A helical minibinder against Paenibacillus thioredoxin

The target is a thioredoxin from Paenibacillus: MTLKEWSEQDLLAWTPATTEAVEPEFPENAAEGHLAHSEPRYIFFYTPLCGTCKVGERMLEVVQALNPRTAMGRCNINFSPLLARNWQIESVPCLVRWQQGAMDKKYRFDDVQELHRWMNVTTNG

The starting binder has 64 residues: SLEEAKARVKKVRKRIMAEMKRDEEELVEAYRAAGSEELKRKIRQARRDAASLRRQFVALLANL

Predicted complex (target, then binder):
């Protein structure tokens, strides 16, 4: 099962970069519709003909299987020029973690175990 | 539950491993058909990346 596809419009409505703050629900994603604002959301930016993106997505599918409540999706950056600029996405693959207004980006997908730890272990503090 | 998570991972792992095997077989065929050294280099890199992913998957599952 592949990651859920999120469009630029979906993400703009969800993030504080848009004035449309009244888009409260992702009905197709029960985990996101159930999450408090404190829960992280993960967006995997890719392009269709990117071999390293395909590898990264497969790593993420394993991580998603471990923690299916994780709010995670993928976004085609070719159709996302505002996000590429506003979120400063410099290359693909790129995994963005959005949590309580903080954004962290990960460009390296060298180790599935490290990826799992980065995504699913909340550092205390 | 943990048992449910293990079952989901096992299913996803089995699917991904089969896909990777198929992709690698296609890369072997593409290498044989390649008409330039530049294309052969790119295909060899893609094969190395695929092998690395298999090792990572095995390591991930062994630690879970």

The site is a helical stretch of the target from K54 to L66, bordered by loops that carry M1, P68, D110 and D111 and by a second helical segment with V112 and Q113. It offers both charged side chains, such as K54, R58 and E61, and nonpolar ones, such as V55, M59, V62, A65 and L66.

The binder meets this surface with two helices. In the first, R8, V9, V12 and I16 lie along the target between R58 and P68, while R15, E19 and D23 form salt bridges. In the second, L53 and F57 cover the target's M59 and its neighbours, and Q56, L60 and N63 reach the region from D110 to Q113. All structures here are predicted, and each change in binding is a computational model's judgment of them rather than a measurement.

The first trial combines the replacements D23->E and E29->R, and the design comes out ahead in the prediction. E23 keeps the salt bridges that aspartate made with the target's K54 and R58, and its extra methylene may let it reach them more comfortably. Position 29 has no lasting contact with the target in either form. Farther away, the backbone of the binder's N63 gains a hydrogen bond to the target's Q113. The credit cannot be divided between the replacements, and both are carried forward.

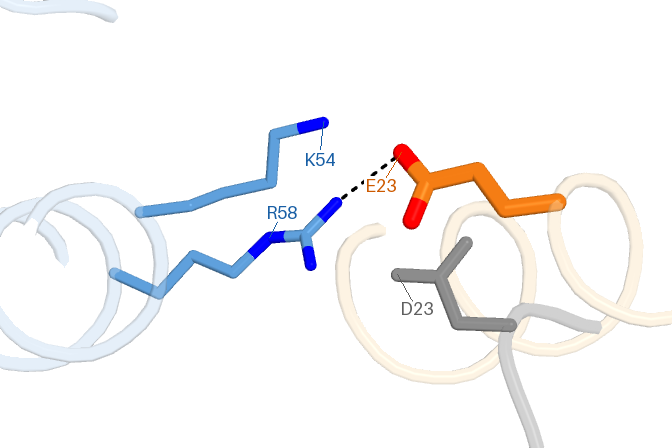
D23->E beside target K54 and R58, with the old side chain in gray, the new one in orange and target residues in blue. Throughout, dashed lines are the polar contacts of just the one model drawn; the text counts only contacts that most of the models share.

With E23->L, the binder is expected to be much weaker than the best design so far. Leucine rests against the target's K54 and V55 but cannot form the salt bridges to K54 and R58. The binder shifts: its E26 now pairs with the target's K54, its E19 comes close to the like charge of the target's E61, and its V12 leaves the target's E61 and V62. The acid at position 23 apparently helps hold the whole helix in register.

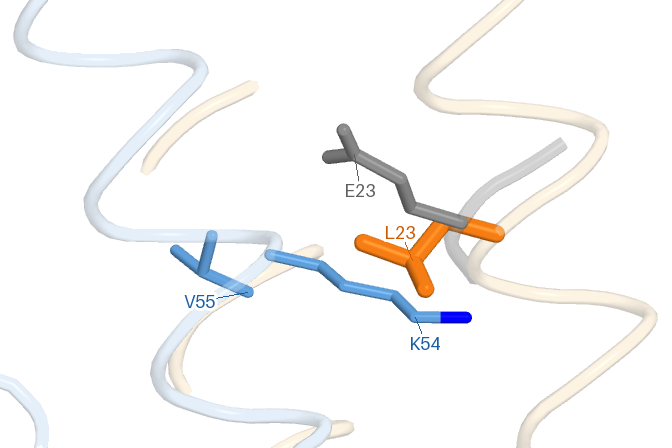
E23->L with target K54 and V55, the old binder superimposed on the new pose.

The next trial, M17->F, comes out far ahead in the prediction. Neither methionine nor phenylalanine at this position in the first helix touches the target consistently, so the contacts do not explain the gain. The rigid aromatic ring might improve the binder's own packing, but that is conjecture. F17 becomes part of the best design so far.

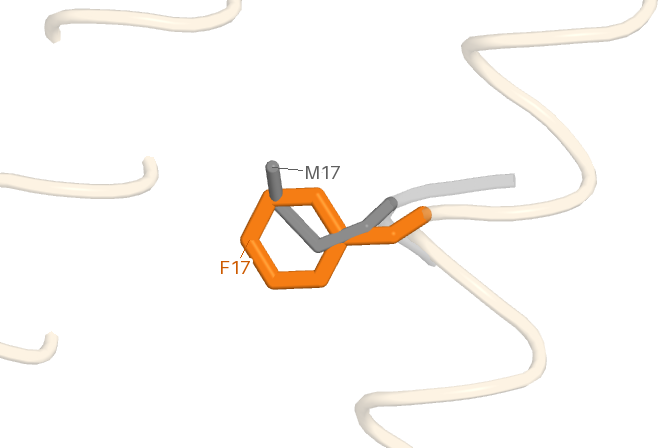
M17->F, with no target residue near enough to be drawn.

At the neighbouring position, I16->W makes the design much less likely to bind, by the model. Tryptophan lies against the target's R58 as isoleucine did, but the binder's V9 loses its contact with the target's A65, and V12 loses those with E61 and V62. The large indole probably props the helix away from the surface, keeping its own contact at its neighbours' expense. I16 stays.

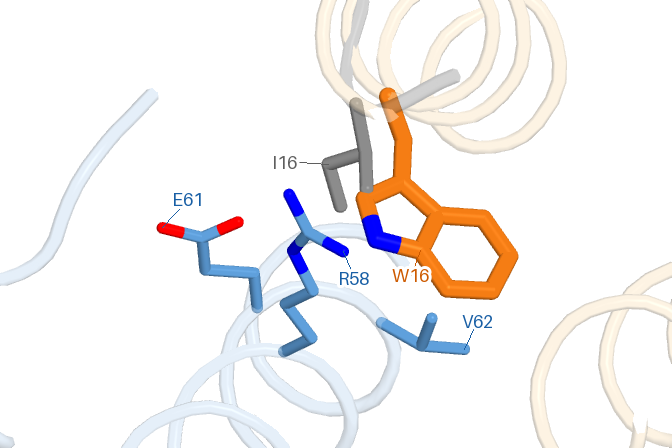
I16->W with target R58, E61 and V62.

Replacing a long, charged side chain in the first helix with a short, nonpolar one, R13->V, gives what is expected to be a stronger binder. Both residues only graze the target's V62, and the differences appear elsewhere. The binder's L53 moves from the target's G51 onto R58 and M59, and its Q56 gains a hydrogen bond to the target backbone at D110, while R8 and L60 give up packing against the target's A65 and M59, respectively. The benefit may be indirect, through a better seating of the second helix. V13 is carried forward.

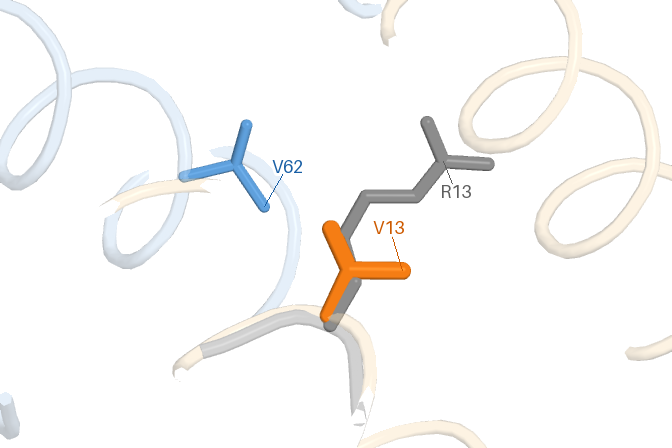
R13->V with target V62.

The replacement A18->E leaves the prediction essentially level. Position 18 in the first helix makes no persistent contact as alanine or glutamate, so the added charge has no evident partner on the target. The best design so far keeps A18.

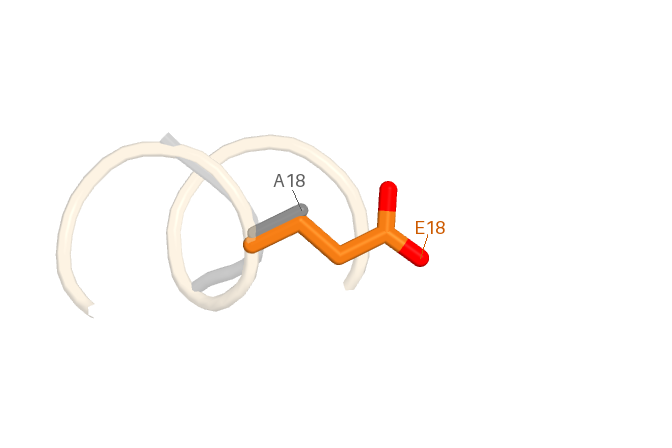
A18->E, with no target residue within drawing distance.

The trial of V12->F comes out far behind in the prediction. Valine fits among the target's E61, V62 and A65, whereas phenylalanine keeps only E61 and V62. The binder's R15 also loses its salt bridge to the target's E61 and its hydrogen bond to the backbone of M1, and the binder's F57 parts from the target's M59. The ring seems too bulky for a space that a small branched side chain already fills, and it is not kept.

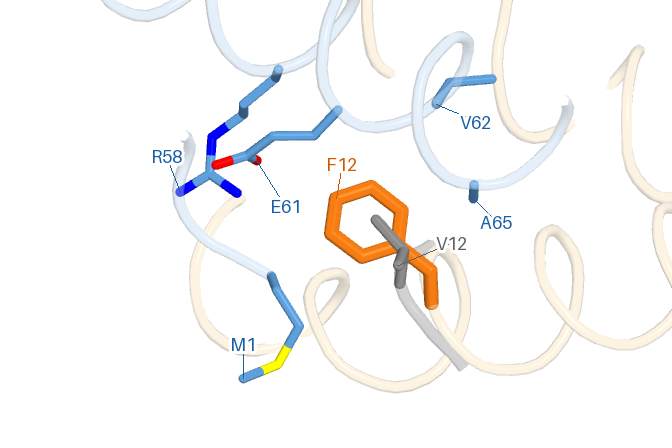
V12->F among target M1, R58, E61, V62 and A65.

In the second helix, L60->Q is expected to give a much weaker binder. Leucine lies against the target's V62 and V112. Glutamine leaves V62, rests on D111 and V112, and forms hydrogen bonds to the target backbone at D110 and V112. Meanwhile the binder's Q56 loses its own bond to D110, L53 loses the target's R58, and the salt bridge from E23 to the target's K54 becomes simple packing. The new hydrogen bonds probably fail to repay the cost of stripping water from an amide and disturbing established contacts. L60 remains.

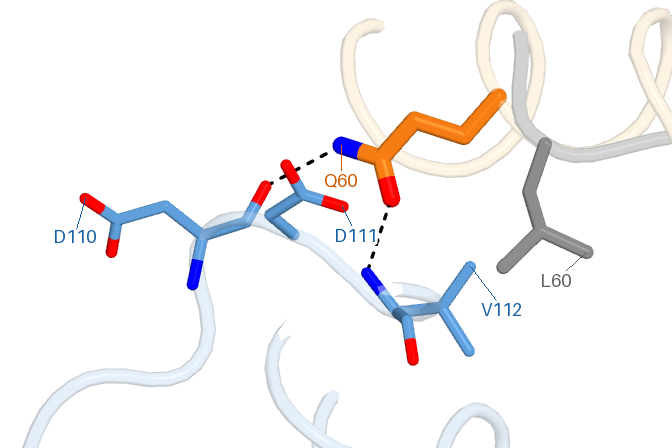
L60->Q with target D110, D111 and V112, the old binder superimposed on the new pose.

By the model, V9->K makes binding much less likely. Valine sits on the target's nonpolar A65 and L66, while lysine merely brushes T123. The binder settles in a different position, with its I16 taking over A65 and L66, its R8 losing hold of the target's A65 backbone and P68, and its V12 leaving the target's E61. This patch offers a charged group no partner, which plausibly drives the rearrangement. V9 is retained.

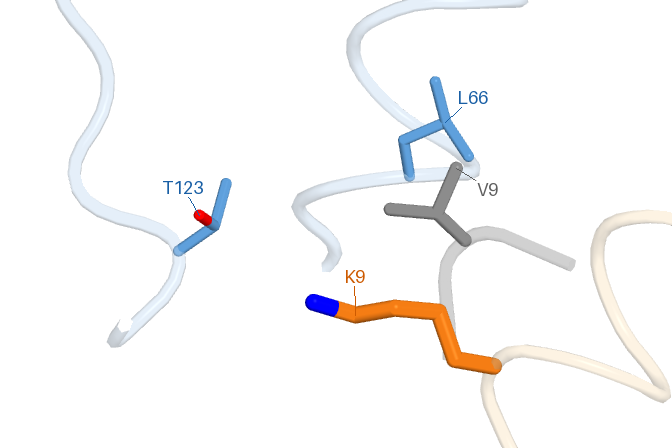
V9->K with target L66 and T123, the old binder overlaid on the new pose.

The replacement E23->W puts the design far behind in the prediction. The salt bridges to the target's K54 and R58 give way to a glancing contact with K54, and no other contacts change. Together with the leucine result, this suggests that the basic pair calls for a negative charge and that nonpolar surface is no substitute. E23 stays.

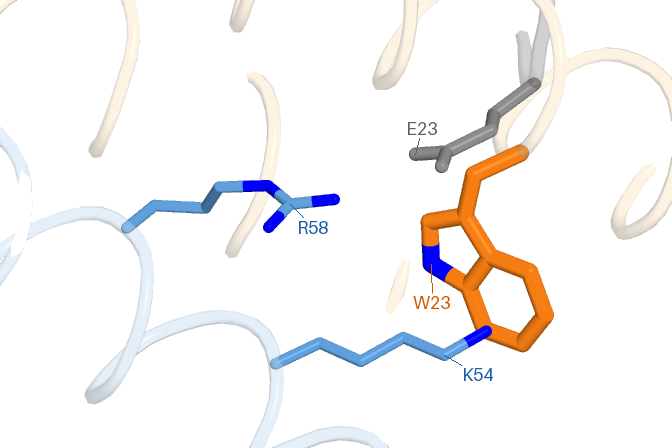
E23->W with target K54 and R58.

Near the end of the second helix, N63->S is expected to bind about as well as the best design so far. By this stage asparagine only skims the target's Q113, and serine does the same, while the binder's L60 picks up a contact with Q113. The side chain at 63 appears to contribute little, and the replacement is not adopted.

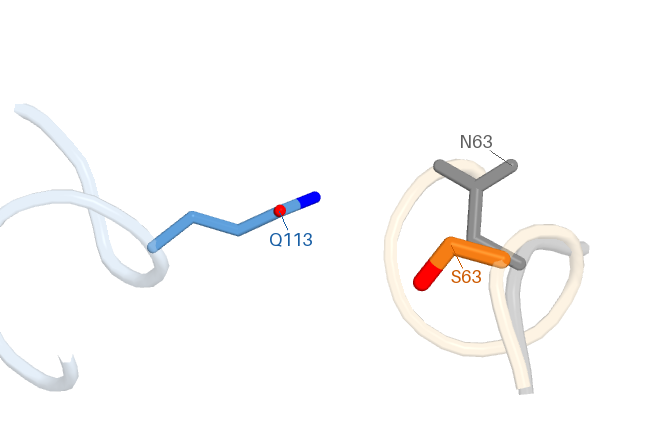
N63->S with target Q113.

The design carrying F57->D is much less likely to bind, by the model. Phenylalanine reaches from the second helix across the target's R58, M59, V62 and V112, joining the two helical parts of the site. Aspartate makes only faint contact with V62 and V112, and forms no salt bridge with the nearby R58. Losing a broad nonpolar contact and putting a charge in its place is the likely cost, which new packing of the binder's R8 against the target's A65 does not offset. F57 is kept.

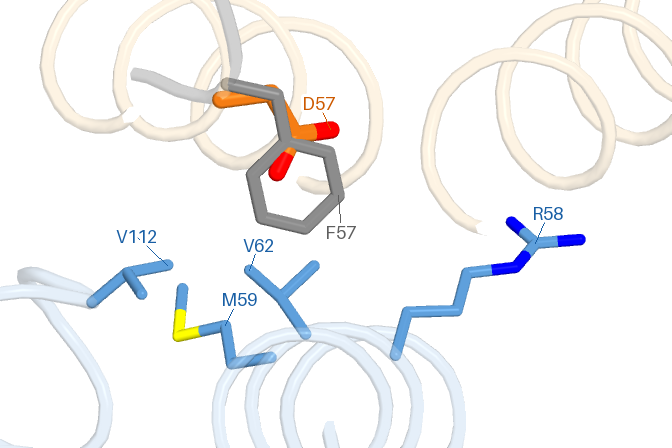
F57->D with target R58, M59, V62 and V112.

Made together, V13->K and R44->E come out behind in the prediction. Lysine, like valine, is at the fringe of the target's V62, and position 44 in the second helix has no regular target contact before or after. The binder's L60 loses the target's V62, while R8 gains packing against the target's A65. A penalty for positive charge at 13 would agree with the earlier gain from removing arginine, but the charge reversal at 44 could also be responsible. Neither is carried forward.

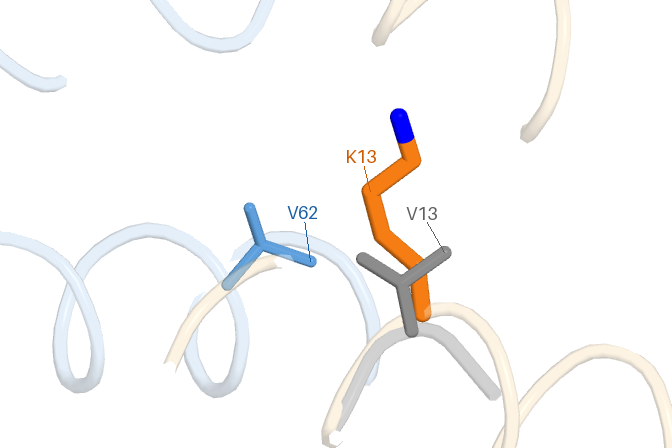
V13->K with target V62.

The trial of R8->S leaves the design about as likely to bind, by the model. Arginine forms a hydrogen bond to the target backbone at A65 and leans on P68. Serine scarcely reaches A65, and the binder's V12 also loses its contact there. These interactions at the rim seem dispensable, perhaps because water readily replaces an exposed hydrogen bond. R8 remains in place.

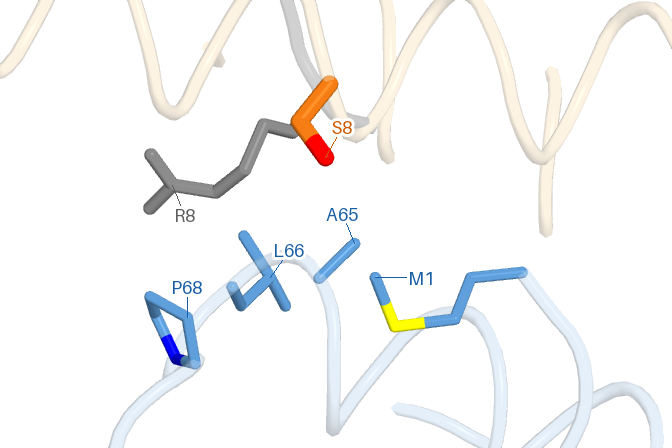
R8->S with target M1, A65, L66 and P68.

The conservative replacement K10->R comes out neither ahead nor behind in the prediction. It preserves the positive charge at a position in the first helix where neither residue engages the target. The binder's V12 again loses its contact with the target's A65 at no apparent cost. K10 is retained.

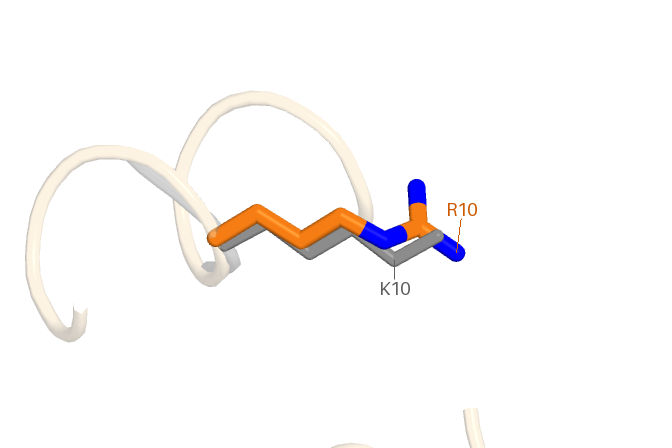
K10->R, with no target residue close enough to show.

The pair V13->L and L53->P is expected to make a weaker binder. Leucine at 13 stays marginal to the target's V62. At 53, leucine covered the target's V55, R58 and M59, whereas proline reaches only V55, and the binder's F57, a turn away, loses the target's V62 and V112. Proline is short and lacks the backbone NH that a helix uses for hydrogen bonding, so it is the more plausible cause, although the trial does not separate the two. Both are set aside.

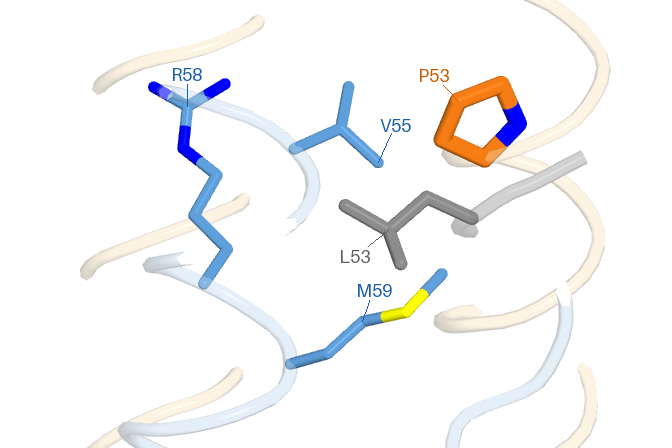
L53->P with target V55, R58 and M59.

With V9->D, the design falls far behind in the prediction. Aspartate gives up valine's contacts with the target's A65 and L66 and finds no stable alternative. The binder moves, its I16 and E19 meeting the target's M1 while R8 loses the target's A65 and P68 and V12 loses E61. Since charges of both signs displace the binder, the need at position 9 appears to be nonpolar character. Valine stays.

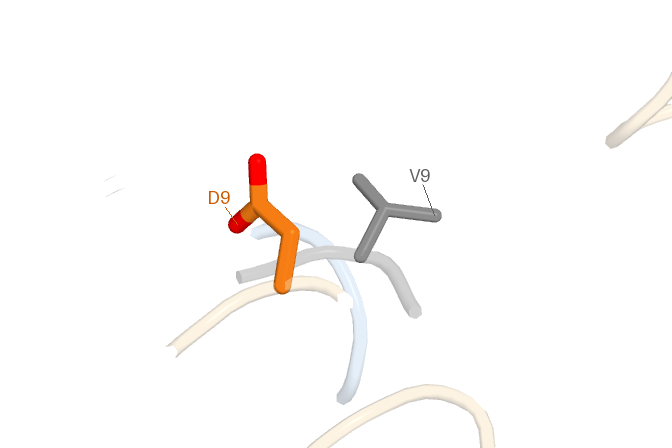
V9->D, the old binder superimposed on the new pose, with no target residue near enough to be drawn.

The replacement V12->Y makes binding less likely, by the model. Tyrosine keeps valine's contacts with the target's E61 and V62 and adds a hydrogen bond to E61, but loses A65. As with phenylalanine, the binder's R15 loses its bonds to the target's M1 and E61, and here L60 also leaves the target's V112. The added hydrogen bond may explain why the setback is milder than with phenylalanine, yet both rings seem to crowd the site. V12 is kept.

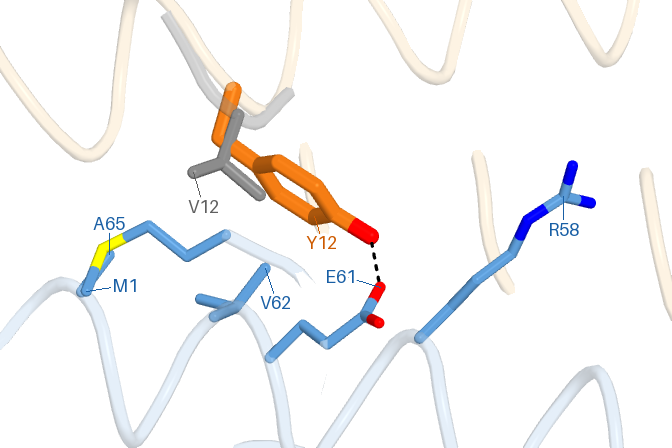
V12->Y among target M1, R58, E61, V62 and A65.

The best design overall carries R13->V, M17->F, D23->E and E29->R. It comes out far ahead of the starting binder in the prediction, and its interface is modelled with confidence. Its sequence is: SLEEAKARVKKVVKRIFAEMKREEEELVRAYRAAGSEELKRKIRQARRDAASLRRQFVALLANL

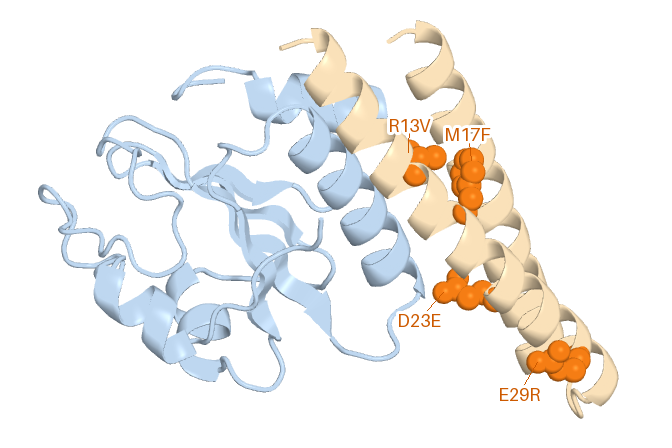
The final complex, with the target in pale blue, the binder in pale orange and the side chains that differ from the start as orange spheres.

Against this target, the predictions favor a closely fitted nonpolar centre flanked by complementary charges. In the binder's first helix, compact aliphatic residues serve well: V9 on the target's A65 and L66, V12 among E61, V62 and A65, and I16 on R58. The second helix supplies the larger nonpolar L53, F57 and L60, which together cover the target's V55, R58, M59, V62 and V112. Position 23 is best kept acidic, facing the target's K54 and R58. The binder's R15 and E19 pair with the target's E61 and R58, and its Q56 bonds to the target backbone at D110 and V112, though none of these three is tested directly.

Beyond the main contacts, the predictions prefer valine at binder position 13 and phenylalanine at 17, probably for indirect reasons, and are indifferent to the replacements tried at 8, 10, 18 and 63. They disfavor a charge at 9, aspartate at 57, glutamine at 60, aromatic bulk at 12 or 16, a nonpolar residue at 23 and, less certainly, proline at 53.